# A nanobody against acylphosphatase from Rhodococcus jostii

The starting design was a nanobody (VHH) that could not be placed with confidence on its target, the acylphosphatase of Rhodococcus jostii. All structures and binding outcomes described here were computed, and none was measured.

Target sequence: MERMTAWVHGFVQGVGFRWWTRARALELGLVGYAANQKDGRVLVIAEGPRDKLETLLTLLRSGDTPGAVDLVVEQWDSARGDLTGFVER

Starting nanobody: EVQLVESGGGLVQPGRSLTLSCAASGSDLSLYAVGWYRQAPGKQRELVAAIKGSKSYYADSVKGRFTISRDNAKNSIYLQMNSLRPEDTALYYCARSKGGRRFGKYWGQGTQVTVSS

Structure prediction before any mutation:
Amino acid sequence: MERMTAWVHGFVQGVGFRWWTRARALELGLVGYAANQKDGRVLVIAEGPRDKLETLLTLLRSGDTPGAVDLVVEQWDSARGDLTGFVER
Amino acid sequence: EVQLVESGGGLVQPGRSLTLSCAASGSDLSLYAVGWYRQAPGKQRELVAAIKGSKSYYADSVKGRFTISRDNAKNSIYLQMNSLRPEDTALYYCARSKGGRRFGKYWGQGTQVTVSS
Repeated sequence: MERMTAWVHGFVQGVGFRWWTRARALELGLVGYAANQKDGRVLVIAEGPRDKLETLLTLLRSGDTPGAVDLVVEQWDSARGDLTGFVER
Repeated sequence: EVQLVESGGGLVQPGRSLTLSCAASGSDLSLYAVGWYRQAPGKQRELVAAIKGSKSYYADSVKGRFTISRDNAKNSIYLQMNSLRPEDTALYYCARSKGGRRFGKYWGQGTQVTVSS
């Protein structure tokens, strides 16, 4: 069980991106959240099996998202285990 | 069938301007997020600018120099590129989101922009 922190850059706020991310994460059995940042990015925090997290990361980079993703910068850590469900913040 | 056709690329000197055009058929672009991407040799494709409705986005590297616009009557989007730099040299693509539950993009063939002394 790992934790992915992903900073999503691009045309990603106000376009359904957090909703879409939540839907994909729930289908993968991941917990965490997607949150708009004041600088225009979306922060994605997800915890679960590494292979499911890597699938979510691939989807974020796929060009299959609402809006237009420019760059995703990710960081990996051990899961904290303090998250439930997957929500939009 | 959705088709996107880019035009307006060319060879220009640094500091000059170009306007790129993207004309669509088979789809009303006004209903979607549409944008310009670019890819230089050996680099990843990057988002340059995008538009949906009245909302627009620009990469930091082009803010203040590039302007995206839309002409709904011509079903087209444009990229006005001012103060061009050698770093802007790339193949420029127009892309439209697929929309709805079918996410992803339709892509054009691209138009080459080369900025060189």

Residues are numbered sequentially along each chain, not by an antibody scheme. Every mutation was made in the nanobody, on the running best of the time.

## Round 1: Lys55Trp/Phe103Ile

The Lys55Trp/Phe103Ile variant had a lower predicted affinity than the starting design. It replaced a flexible cation in CDR2 with a bulky indole, and an aromatic ring in CDR3 with a branched aliphatic group. Neither design had a reliable pose, so contacts could not explain the loss, and both mutations were dropped.

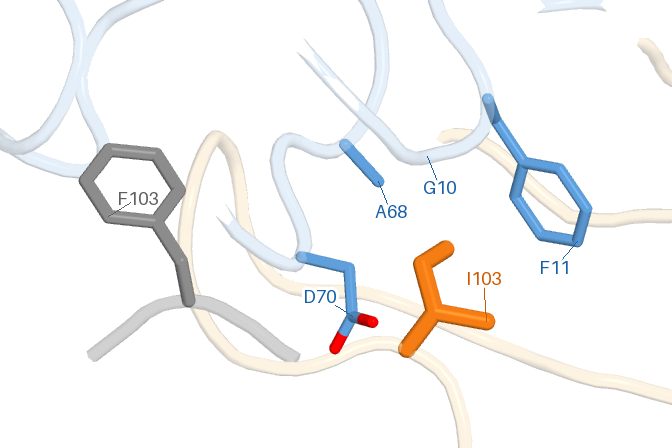
Phe103Ile near target Gly10, Phe11, Ala68 and Asp70, with the old binder laid onto the new pose, the old side chain gray, the new one orange and target residues blue. The close-ups each come from a single predicted structure, whose polar contacts are dashed; some don't hold up in repeat predictions, and the text doesn't count them.

## Round 2: Ala50Met/Tyr57Val

For Ala50Met/Tyr57Val, computed affinity was also lower, and the start remained the running best. One CDR2 side chain grew longer while another lost its ring and hydroxyl. The placement stayed uncertain, and neither mutation could be singled out.

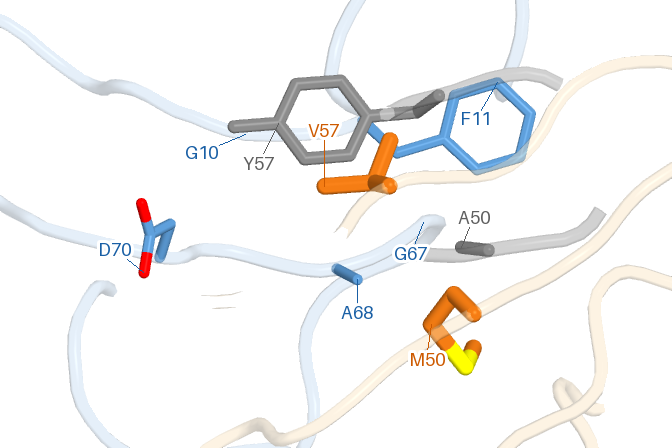
Ala50Met/Tyr57Val with target Gly10, Phe11, Gly67, Ala68 and Asp70.

## Round 3: Ala50Leu/Tyr57Asn

Versus the running best, Ala50Leu/Tyr57Asn was predicted to bind worse and was set aside. The same positions now held a branched hydrophobe and a small amide, again without a trustworthy pose. Enlarging residue 50 while removing Tyr57 had been unfavorable in both combinations.

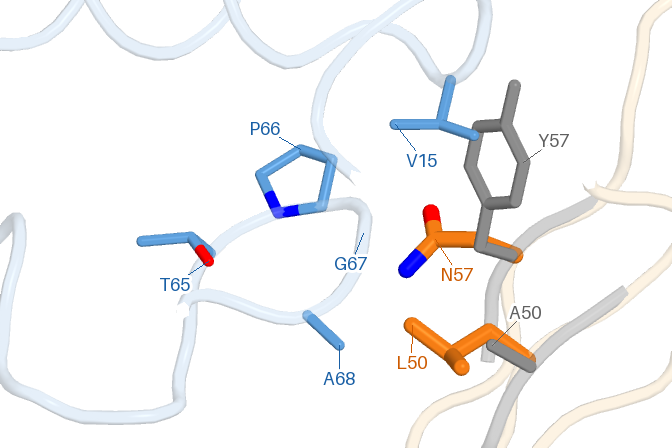
Ala50Leu/Tyr57Asn near target Val15 and Thr65 to Ala68, with the old binder laid onto the new pose.

## Round 4: Phe103Gly

The predicted affinity of Phe103Gly was far higher, and it became the running best. The nanobody now took a defined position, with Gly103 of CDR3 grazing target Trp20, Asp64, Thr65 and Pro66. Such light contact suggested that the benefit came from removing an obstructing ring, or from the backbone freedom of glycine.

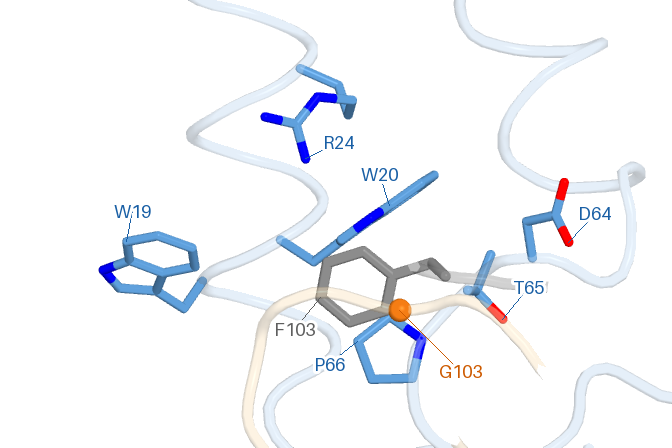
Phe103Gly with target Trp19, Trp20, Arg24 and Asp64 to Pro66.

## Round 5: Arg102Gly

For Arg102Gly, modelled affinity was similar to that of the running best, and the mutation was not kept. Arg102 in CDR3 had hydrogen-bonded to target Trp20 through its backbone, whereas glycine only brushed target Trp20 and Asp64. The arginine side chain appeared to contribute little.

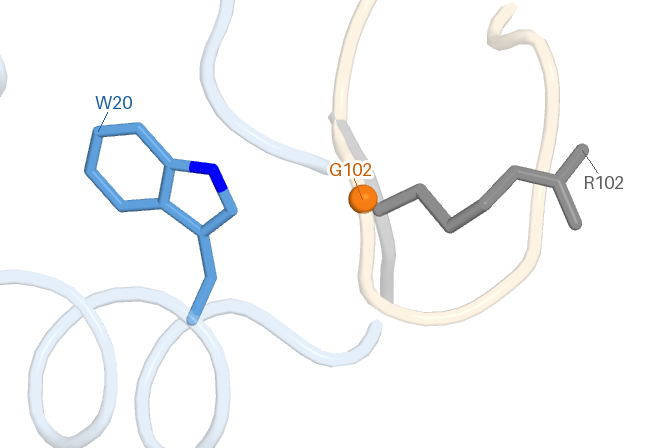
Arg102Gly beside target Trp20.

## Round 6: Ser56Ile

Ser56Ile was predicted to bind about as well as the running best, which stood. Neither residue at this CDR2 position held a persistent contact with the target, so the added hydrophobic surface presumably had nothing to bury itself against.

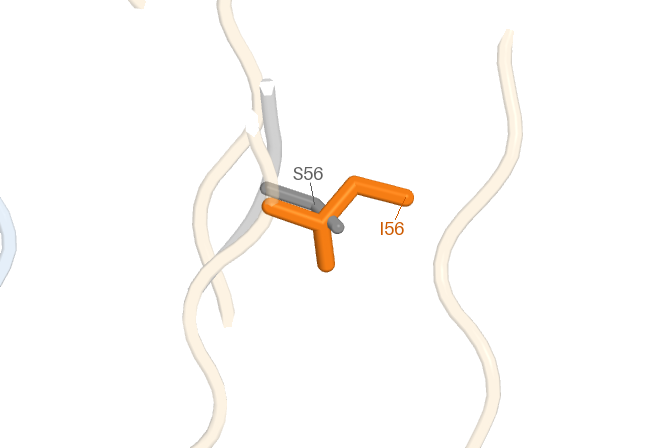
Ser56Ile, with no target residue near enough to be drawn.

## Round 7: Lys55Arg

The Lys55Arg variant's computed affinity was slightly higher, and it became the running best. Lys55 in CDR2 had rested against target Phe11. Arginine kept that packing and added a hydrogen bond to the backbone of target Gln13. Its guanidinium group preserves the charge while offering more reach and more donors, which plausibly explained the small gain.

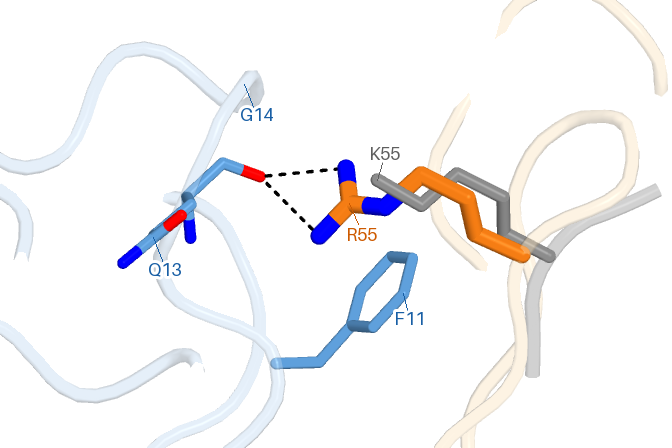
Lys55Arg with target Phe11, Gln13 and Gly14.

## Round 8: Lys105Leu

With Lys105Leu, predicted affinity fell, and lysine was retained. Lys105 in CDR3 had hydrogen-bonded to the backbone of target Gly63, Thr65 and Gly67, an arrangement well suited to an ammonium group among carbonyl oxygens. A leucine side chain cannot make such bonds. It lay against target Phe11 in a different pose, suggesting that the lysine had anchored the nanobody's orientation.

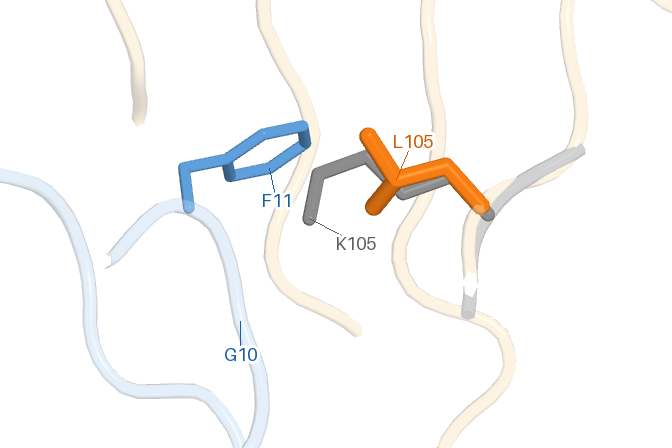
Lys105Leu near target Gly10 and Phe11, with the old binder laid onto the new pose.

## Round 9: Arg55Lys/Ser56Thr

Versus the running best, Arg55Lys/Ser56Thr was expected to bind worse and was discarded. Lysine still met target Phe11 but lost the bond to Gln13, and Thr56 gave up serine's faint contact with Phe11. New packing between framework Leu47 and target Val69 did not compensate. The loss agreed with round 7, although this pair alone could not exclude a cost from threonine.

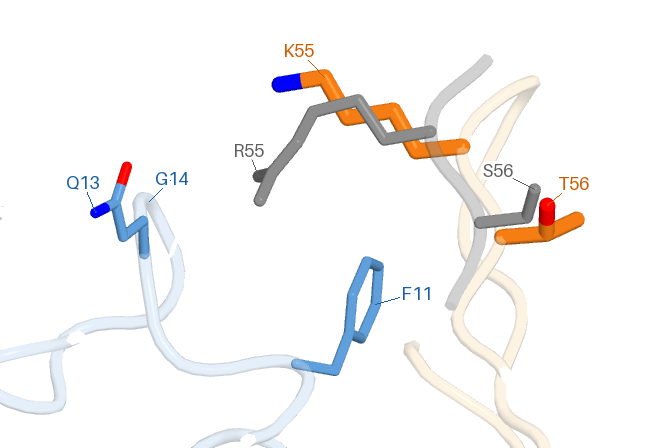
Arg55Lys/Ser56Thr with target Phe11, Gln13 and Gly14.

## Round 10: Arg55Tyr

The modelled affinity of Arg55Tyr was far lower, so arginine stayed. Although two aromatic rings can stack, tyrosine scarcely reached target Phe11 and made no bond to Gln13. Nanobody Ala33 also lost its packing against Phe11, while Leu47 gained contact with target Val69. The rigid ring seemed to loosen the fit around Phe11 beyond its own position.

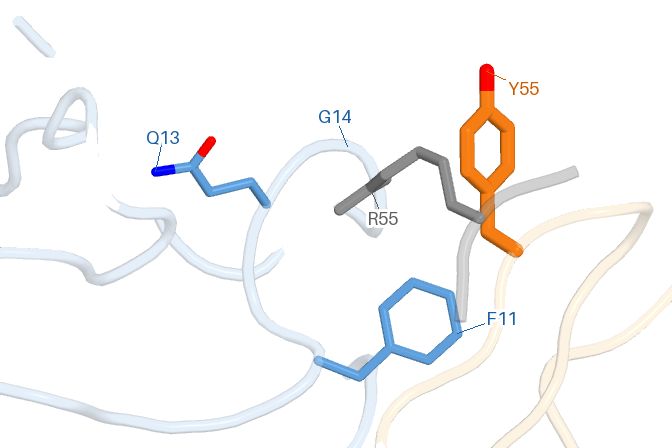
Arg55Tyr with target Phe11, Gln13 and Gly14.

## Round 11: Gly103Phe

For the reversion Gly103Phe, computed affinity was far lower, and glycine was kept. The ring pressed against target Trp19, Trp20 and Arg24, a fuller contact than glycine's. Elsewhere, however, nanobody Ala33, Tyr57 and Arg101 lost their packing with target Phe11, Asp70 and Trp19, respectively. Nanobody Lys105 gained packing against target Gly63, but Glu46 of the framework came near the like-charged target Asp70. Local contact apparently came at the expense of the wider interface.

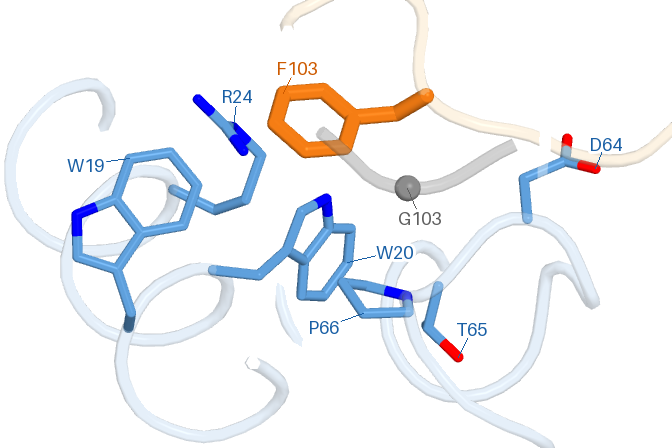
Gly103Phe with target Trp19, Trp20, Arg24 and Asp64 to Pro66.

## Round 12: Ser56Thr

Ser56Thr alone was predicted to bind about as well as the running best and was not adopted. Threonine, like serine, only skimmed target Phe11, and a new contact between nanobody Arg101 and target Gly16 brought no evident benefit. This pointed to Arg55Lys as the likely source of the loss in round 9.

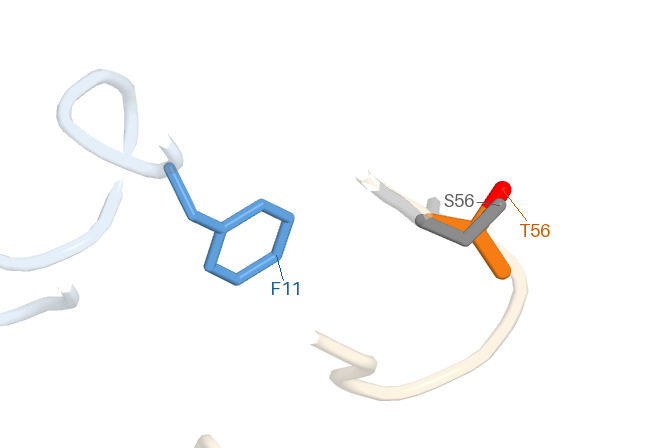
Ser56Thr beside target Phe11.

## Round 13: Gly103Met

The Gly103Met variant's predicted affinity was far lower, and it was rejected. Methionine packed against target Trp20, which glycine had only grazed, and nanobody Arg55 gained a bond to the backbone of target Gly14. Nanobody Lys105, however, lost its bond to target Gly63. Since a flexible chain fared poorly as well as a ring, the position seemed intolerant of bulk.

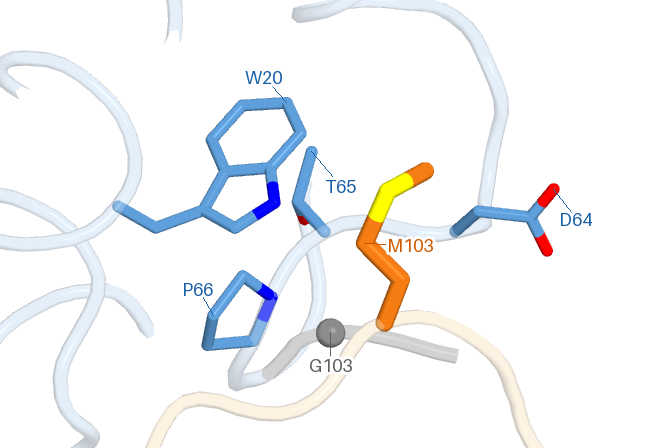
Gly103Met with target Trp20, Asp64, Thr65 and Pro66.

## Round 14: Lys52Arg/Arg101Ser

With Lys52Arg/Arg101Ser, modelled affinity was lower, and the running best was unchanged. Residue 52 in CDR2 still lay against target Phe11. Residue 101 in CDR3 still met target Trp19, and its backbone now bonded to target Arg24. Nanobody Leu47 gained packing with target Val69, and Arg55 a bond to the backbone of target Gly14. Against these gains, nanobody Arg102 approached target Arg24, a possible source of charge repulsion.

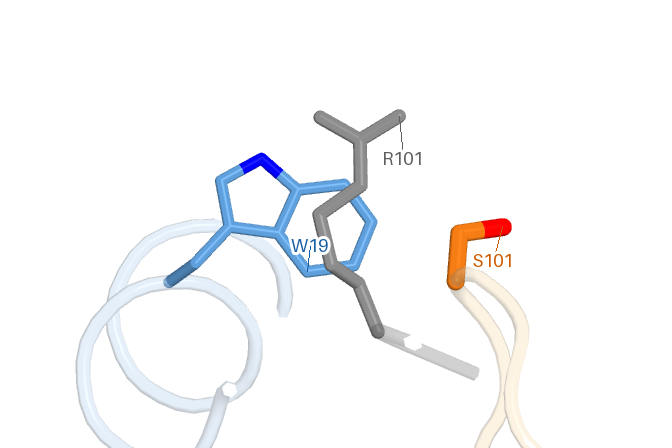
Arg101Ser beside target Trp19, with the old binder laid onto the new pose.

## Round 15: Arg101Ser

Versus the running best, Arg101Ser alone was expected to bind equally well and was not carried forward. Serine again preserved the contact with target Trp19 and bonded through its backbone to Arg24. Nanobody Arg55 and Ser97 added bonds to the target backbone at Gly14 and Gly67, respectively, without net benefit. The preceding loss therefore probably involved Lys52Arg, alone or in combination.

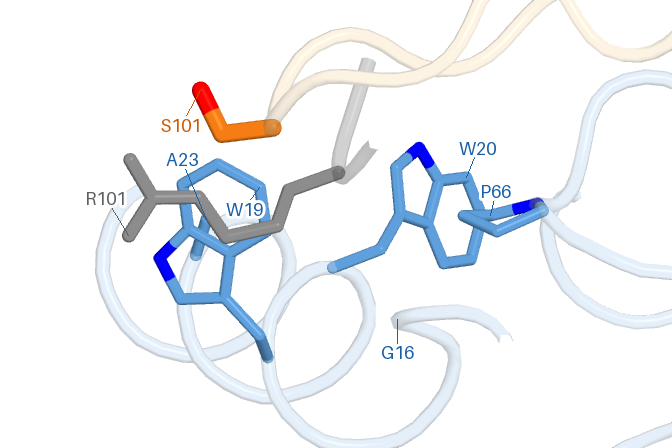
Arg101Ser with target Gly16, Trp19, Trp20, Ala23 and Pro66.

## Round 16: Ala33Leu/Arg102Gly

The computed affinity of Ala33Leu/Arg102Gly was far higher, and both mutations entered the running best. Ala33 in CDR1 had packed only against target Phe11, while leucine reached Gly67 as well, and framework Leu47 settled against target Val69. Residue 102 traded its backbone bond to target Trp20 for glancing contacts with Trp20 and Asp64. Because Arg102Gly had been neutral on an earlier background in round 5, leucine probably supplied most of the gain by filling space beside Phe11.

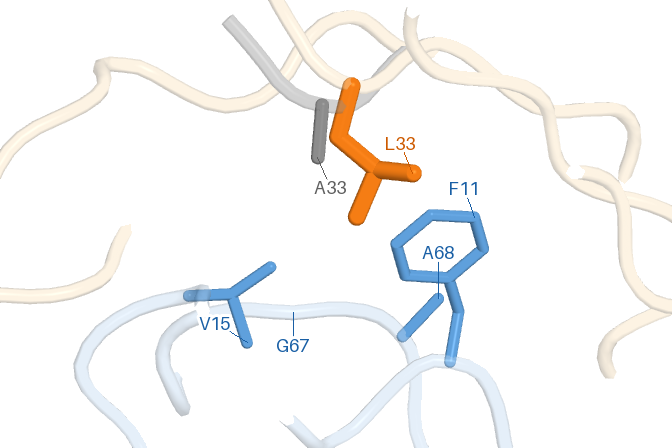
Ala33Leu with target Phe11, Val15, Gly67 and Ala68.

## Round 17: Leu33Gly

For Leu33Gly, predicted affinity was lower, and leucine stayed. Without a side chain, residue 33 lost target Phe11 and Gly67 and kept no lasting contact. This supported the inference that nonpolar bulk was useful here, although glycine may also have loosened CDR1.

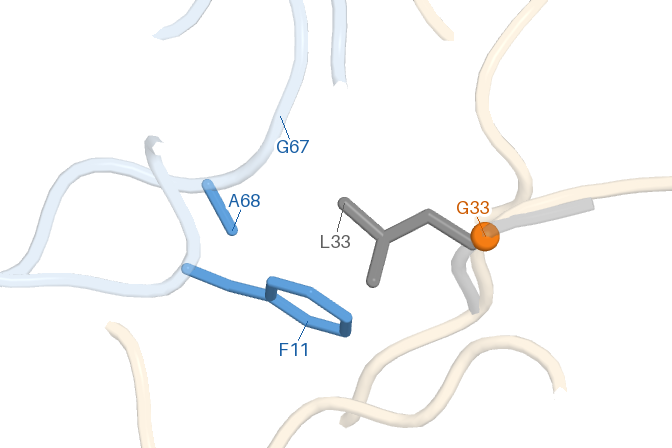
Leu33Gly with target Phe11, Gly67 and Ala68.

## Round 18: Ser56Met/Arg101Trp

Ser56Met/Arg101Trp was modelled to bind about as well as the running best, and neither mutation was kept. Met56 remained at the fringe of target Phe11, and Trp101 lay against target Gly16 and Trp19 just as arginine had. The more hydrophobic side chains found no new partners.

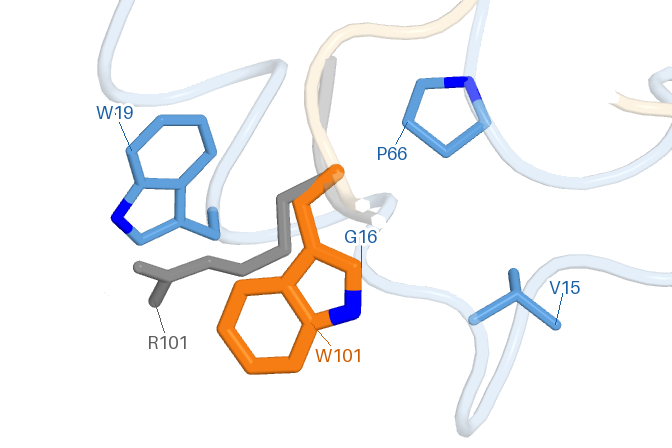
Arg101Trp with target Val15, Gly16, Trp19 and Pro66.

## The final design and what the target wants

The best design overall was Ala33Leu/Lys55Arg/Arg102Gly/Phe103Gly, from round 16. It had a confidently modelled interface and was predicted to bind far better than the start.

Final nanobody: EVQLVESGGGLVQPGRSLTLSCAASGSDLSLYLVGWYRQAPGKQRELVAAIKGSRSYYADSVKGRFTISRDNAKNSIYLQMNSLRPEDTALYYCARSKGGRGGGKYWGQGTQVTVSS

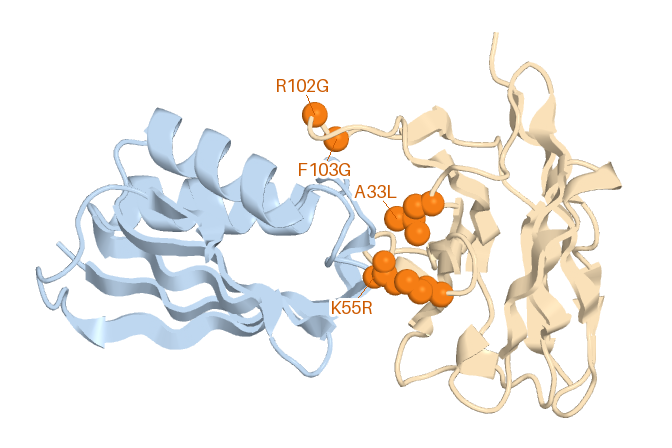
The whole final complex, with the target pale blue, the binder pale orange and the side chains that differ from the start as orange spheres.

The predictions favored a binder that surrounded target Phe11, here with Leu33, Ala50, Lys52, Arg55 and Tyr57. Position 33 did best with a sizeable aliphatic side chain, and position 55 with an arginine able both to pack and to bond to the backbone of target Gln13. Tyr57 also hydrogen-bonded to target Asp70, and framework Leu47 covered target Ala68 to Asp70, although neither was tested alone.

In CDR3, the predictions favored glycine at 103 and lysine at 105, whose side chain bonded to the backbone of target Gly63, Thr65 and Gly67. Between them, Gly104 paired backbone to backbone with target Asp64. Position 101 met target Trp19 whether it held arginine, serine or tryptophan, and positions 56 and 102 appeared similarly permissive.

The changes to avoid in the nanobody, on these predictions, were bulk at 103, tyrosine at 55, a hydrophobe in place of Lys105 and loss of the side chain at 33. Arginine at 52 and a larger residue 50 with Tyr57 removed were also disfavored, though only on the evidence of paired mutations.